The surface that this nanobody covers runs across the strands of a winged helix-turn-helix domain-containing protein from Streptomyces umbrinus, taking in neighboring loops and the edges of helices. It mixes exposed nonpolar side chains with charged ones.

Target sequence: MGQGRAAVLQALEDGGTTSEAARRAGVTSATVSEHVRILREAGLTASVRDRNTMLHVPTPLGLSLLTANRSGEVRRRGTESEEAVVC

Starting nanobody: QVQLQESGGGLVQAGESLRLSCAASGGTSRIKVMGWFRQAPGKEREFVASINVGSGETYAMDFVKGRFTISRDNSKNTLYLQMNSLKPEDTAVYYCAAVTFSAWVESDDLYHYWGQGTQVTVSS

Residues are numbered sequentially along each chain, not by an antibody scheme. Initially, binder R30 in CDR1 forms salt bridges with target E13 and D14, while CDR3 residues F101, L110 and H112 rest on the target between A46 and L63. All structures and effects on binding described here come from computation, not experiment. Each round mutates the parent, the best nanobody so far.

## Round 1: Position 111

Y111->V replaces a CDR3 tyrosine that only grazes target P60. The mutation is computed to be favorable, and the variant becomes the parent. Valine grazes P60 too, so the contacts leave the gain unexplained.

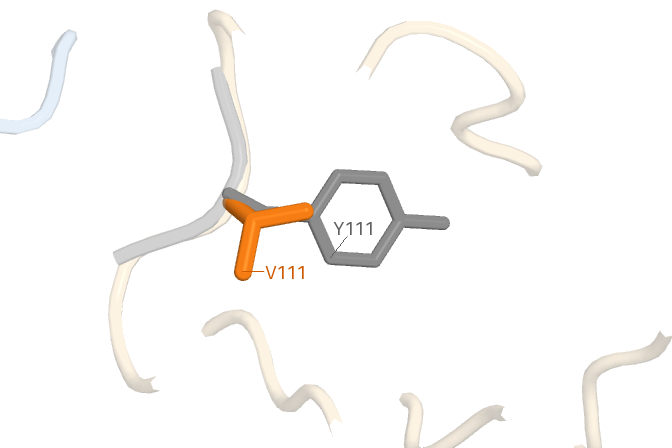
Y111->V, with no target residue near enough to draw; close-ups show old side chains gray, new ones orange and target residues blue. The close-ups each come from a single predicted structure, whose polar contacts are dashed; the discussion ignores those that don't recur across predictions.

## Round 2: Positions 102 and 112

S102->R/H112->Y alters two CDR3 residues. S102 brushes target D50 and L55; H112 hydrogen-bonds to the target's P58 backbone and lies against P60 and L63. The predicted effect is strongly negative. No reliable pose emerges, and neither mutation can be singled out.

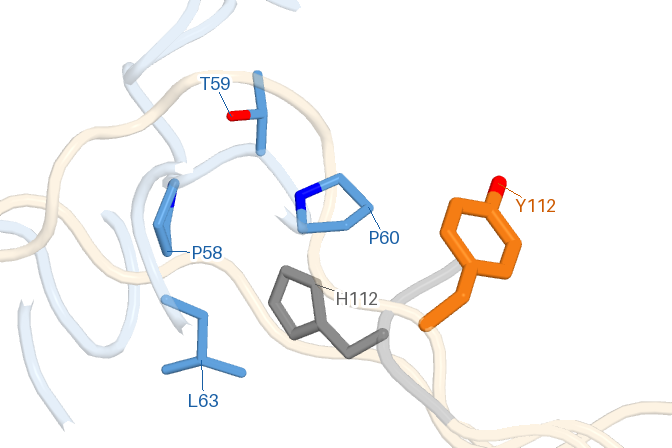
H112->Y laid onto the parent's pose, beside target P58, P60 and L63.

## Round 3: Positions 27, 101 and 103

In G27->V/F101->W/A103->Y, the CDR1 glycine has no steady contact, while F101 rests on target V57 and A103 on target D50. This variant is much less likely to bind, by the model. Its placement is uncertain, though two enlarged CDR3 side chains might crowd the strands.

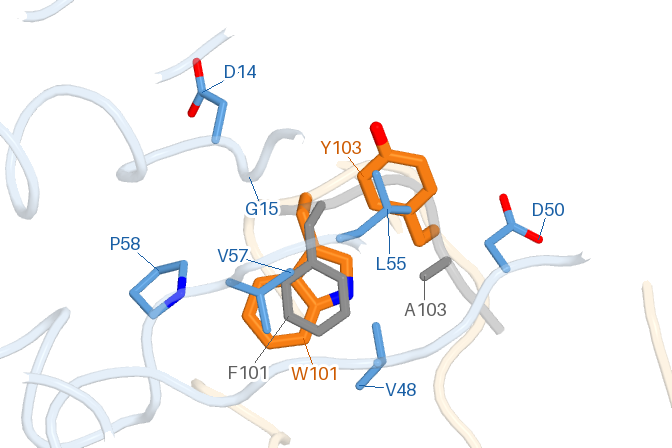
F101->W and A103->Y, with target V48, D50, L55 and V57.

## Round 4: Positions 57 and 112

E57->R/H112->Y changes a CDR2 glutamate, salt-bridged to target R51, and the histidine bonded to target P58. The pair is predicted to be highly deleterious. Losing the salt bridge may contribute, but there is no dependable pose to check.

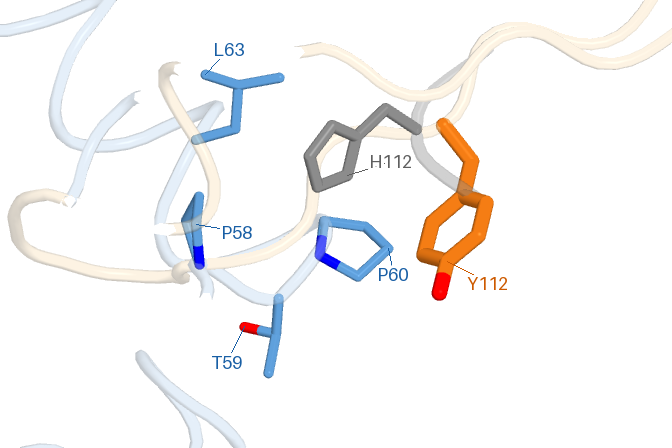
H112->Y overlaid on the parent's pose, near target P58, P60 and L63.

## Round 5: Positions 57, 102 and 112

E57->R/S102->R/H112->Y combines mutations at binder residues facing target R51, D50 and P58, respectively. The combination is computed to be very unfavorable. Again no convincing complex forms, and the parent still carries only Y111->V.

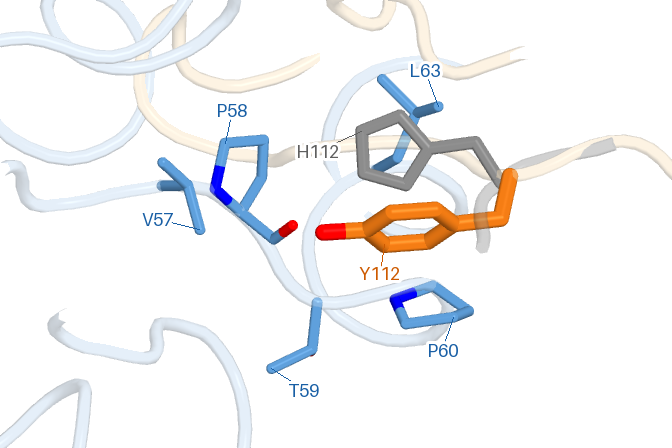
H112->Y placed in the parent's pose, with target V57 to P60 and L63.

## Round 6: Positions 104, 111 and 112

W104->L/V111->Y/H112->Y replaces a tryptophan without steady contacts, restores the original tyrosine near target P60, and exchanges the histidine bonded to target P58. The predicted effect is positive, and all three mutations pass to the new parent.

Y112 keeps the backbone hydrogen bond and now lies against P58 as well as P60 and L63. L104 has no steady partner, and Y111 merely grazes P60. Elsewhere, binder V105 settles onto target V48, and binder R30 is no longer close to the like-charged target R70. Broader packing and less repulsion plausibly help, although no single mutation can take the credit.

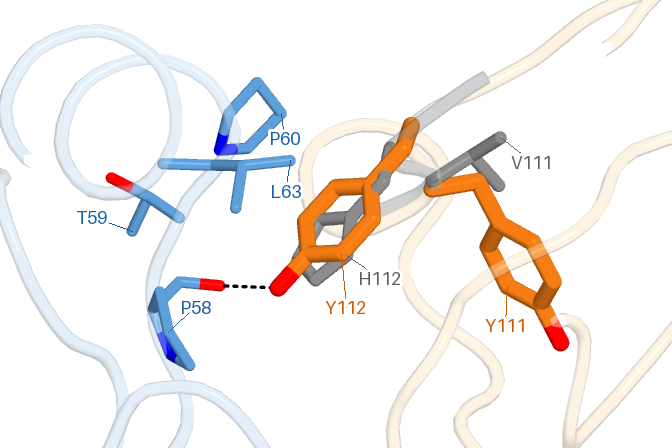
H112->Y and V111->Y, with target P58, T59, P60 and L63.

## Round 7: Positions 57 and 103

E57->S/A103->L replaces the glutamate paired with target R51 and an alanine lightly touching target V48 and L55. By the model, binding becomes far less likely. S57 finds no steady partner. L103 presses on target V48, D50 and L55, but the pose shifts and binder V105 leaves V48. The lost salt bridge, the added bulk or both could be responsible.

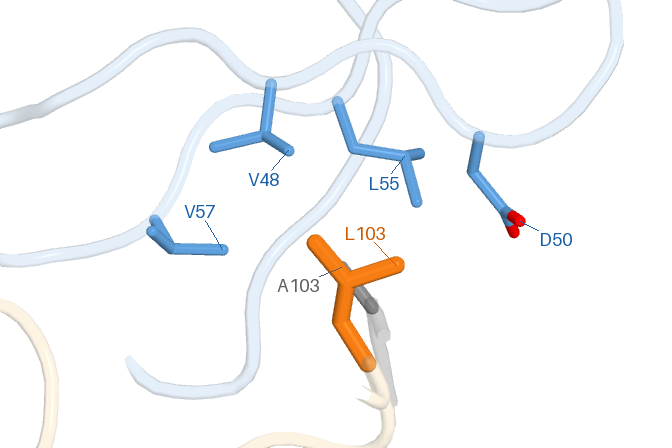
A103->L among target V48, D50, L55 and V57.

## Round 8: Positions 57 and 102

E57->R/S102->R changes the same glutamate, bridged to target R51, and a serine that has no steady contact in this parent. The pair is predicted to be beneficial and is carried forward.

Both arginines form salt bridges with target D50. R102 also bridges to target E20 and lies along L55, while R57 packs against target R51 despite their like charges. Long cationic side chains appear to suit this acidic patch. Round 5 had both arginines and Y112, but with W104 and V111, so their value evidently depends on the rest of CDR3.

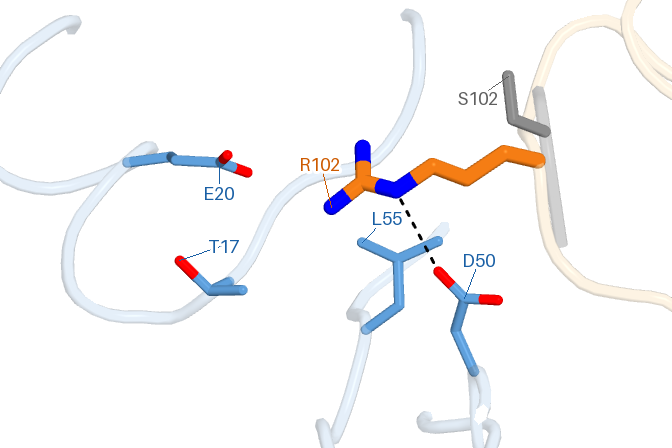
S102->R, with target T17, E20, D50 and L55.

## Round 9: Positions 101 and 104

F101->R/L104->G replaces the phenylalanine on target V57 and a leucine with no steady contact. The predicted effect is sharply negative, with no trustworthy pose. Arginine may be a poor partner for valine, and glycine may loosen the loop.

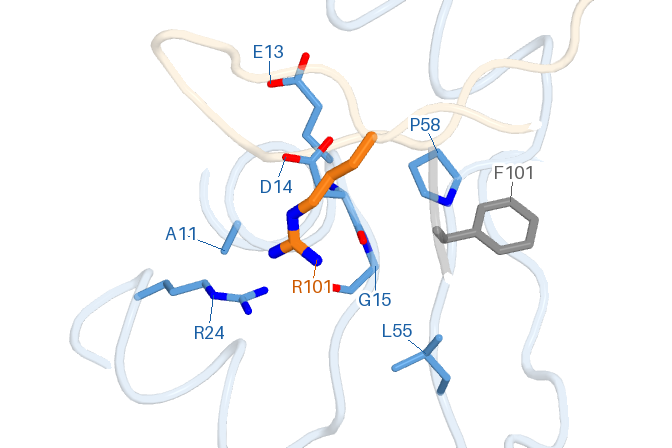
F101->R laid onto the parent's pose, near target E13, D14, L55 and P58.

## Round 10: Positions 102, 109 and 110

R102->K/D109->G/L110->K alters the arginine bridging target E20 and D50, an aspartate grazing target P60, and a leucine resting on target A46. The set is computed to be strongly unfavorable, and the model cannot place the nanobody reliably. Lysine may bridge two carboxylates less well than arginine, and at 110 it puts charge in place of a nonpolar contact.

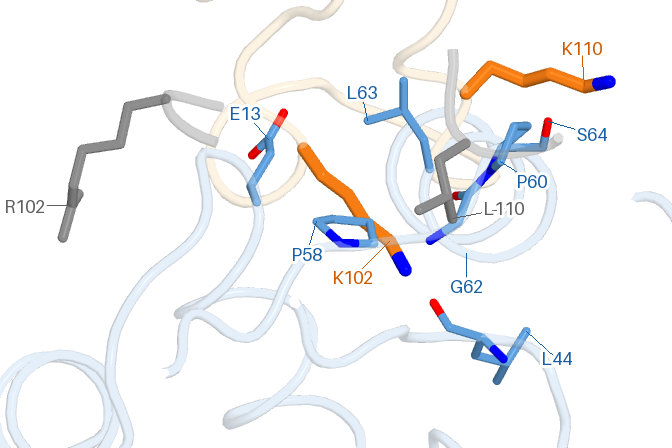
R102->K and L110->K overlaid on the parent's pose, with target E13, L44, P60 and L63.

## Round 11: Positions 57, 101 and 112

R57->E/F101->R/Y112->I changes the binder's partners for target D50, V57 and P58, respectively. The variant is predicted to be severely deleterious. No pose is well supported, perhaps because a salt bridge, an aromatic contact and a hydrogen bond are all disturbed at once.

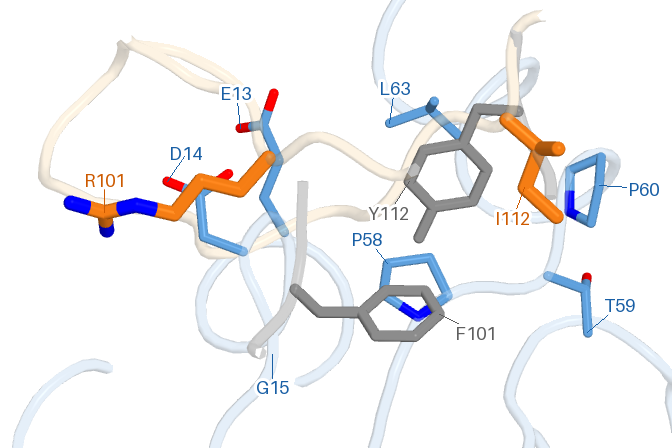
Y112->I and F101->R placed in the parent's pose, near target E13, D14, P58 and L63.

## Round 12: Positions 102 and 112

R102->W/Y112->D replaces the arginine between target E20 and D50 and the tyrosine covering target P58, P60 and L63. The model makes binding much less likely and offers no firm pose. Tryptophan cannot form salt bridges, and aspartate probably suits the nonpolar patch poorly.

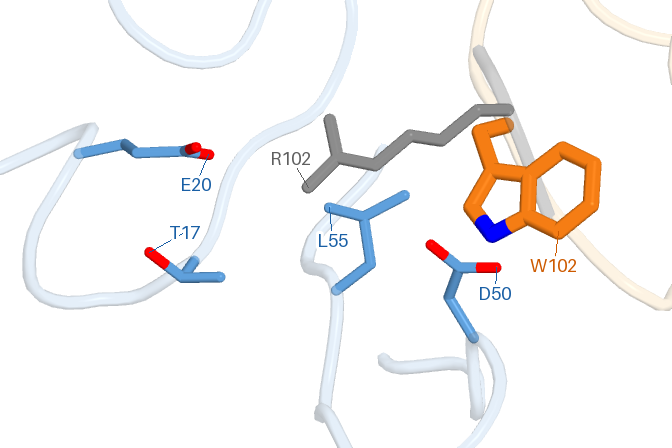
R102->W laid onto the parent's pose, with target T17, E20, D50 and L55.

## Round 13: Position 112

Y112->F removes only the hydroxyl from the tyrosine bonded to the target's P58 backbone. The predicted effect is large and negative. F112 still touches P60 and L63 but loses both the hydrogen bond and the packing against P58. Because this mutation stands alone, it strongly suggests that the hydroxyl anchors the ring.

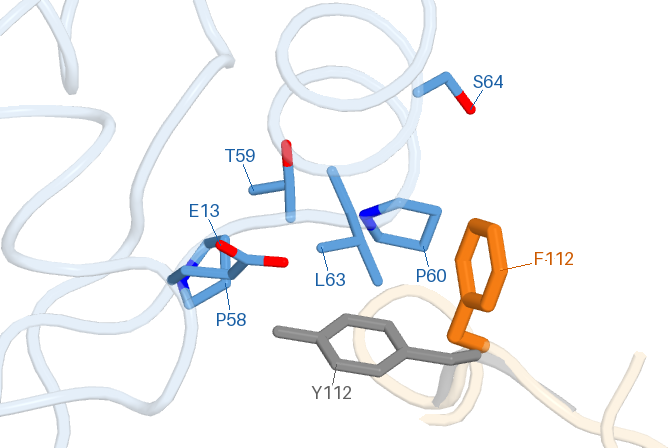
Y112->F beside target P58, P60 and L63.

## Round 14: Positions 105 and 112

V105->I/Y112->F enlarges the valine on target V48 and again changes the tyrosine bonded to target P58. The pair is computed to be highly unfavorable. I105 stays on V48, and F112 now touches P58, P60 and L63, still without the hydrogen bond. Packing alone seems unable to replace it.

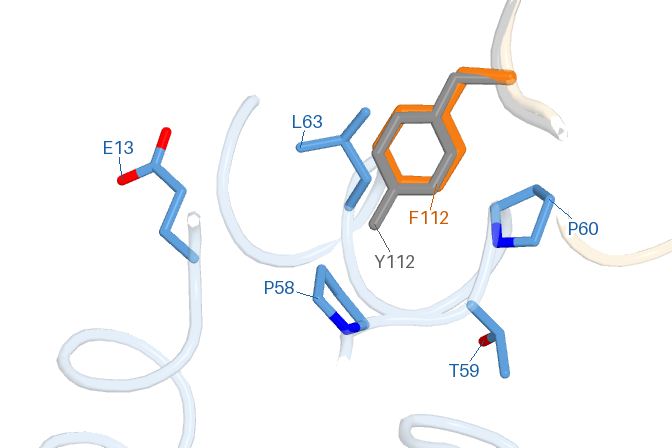
Y112->F, with target E13, P58, P60 and L63.

## Round 15: Positions 100, 109 and 110

T100->N/D109->V/L110->I changes a threonine brushing target E13 and D14, the aspartate near target P60, and the leucine on target A46. These mutations are predicted to be strongly deleterious. With no credible pose, the contacts cannot explain why.

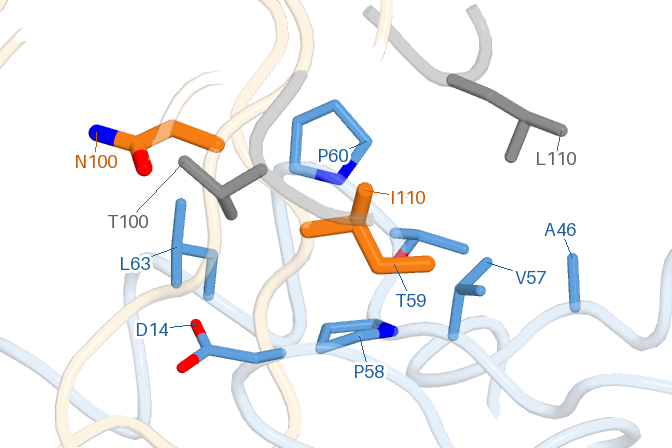
L110->I and T100->N overlaid on the parent's pose, near target D14, A46 and P60.

## Round 16: Position 109

D109->S replaces the aspartate at the edge of target P60. It is predicted to be neutral, and the parent is retained. Serine makes the same slight contact, and binder L110 gains one with target T59. The charge at 109 appears dispensable.

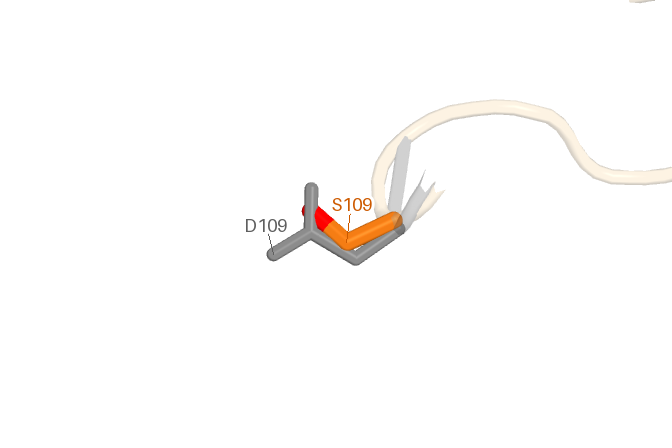
D109->S, with no target residue close enough to draw.

## Round 17: Positions 103 and 109

A103->L/D109->Y enlarges the alanine on target V48 and the aspartate grazing target P60. The variant is far less likely to bind, by the model. Y109 still only grazes P60, while L103 spreads over target V48, D50 and L55. Binder R102 loses both salt bridges, and R57 stops packing on target R51. Leucine probably crowds the site around D50, consistent with round 7, although it is never tested alone.

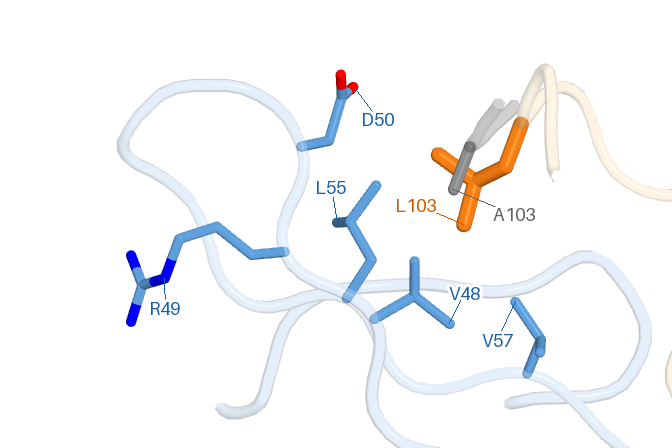
A103->L among target V48, R49, D50, L55 and V57.

## The final design

The best design comes from round 8 and differs from the start by E57->R/S102->R/W104->L/H112->Y. Its interface is modelled with confidence, and its predicted binding is far better than that of the starting nanobody.

Final sequence: QVQLQESGGGLVQAGESLRLSCAASGGTSRIKVMGWFRQAPGKEREFVASINVGSGRTYAMDFVKGRFTISRDNSKNTLYLQMNSLKPEDTAVYYCAAVTFRALVESDDLYYYWGQGTQVTVSS

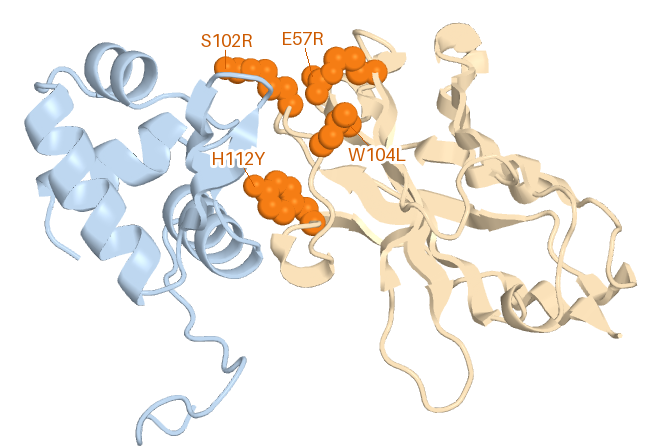
The final complex, with the target pale blue, the binder pale orange and side chains that differ from the start as orange spheres.

The predictions favor a binder that meets the target's acidic residues with arginines: R30 at E13 and D14, R57 at D50, and R102 at both E20 and D50. The arginines at 57 and 102 help as a pair, and only in the loop carrying L104 and Y111. The exposed strands call for nonpolar partners, with binder F101 on target V57, A103 and V105 on V48, and L110 on A46. The clearest preference is at binder position 112, where a ring should cover target P60 and L63 while hydrogen-bonding to the P58 backbone, as tyrosine does.

Position 109 tolerates serine. The predictions argue against losing the hydrogen bond at 112 and, less directly because these mutations came in combination, against bulk at 103 or charge at 101 and 110.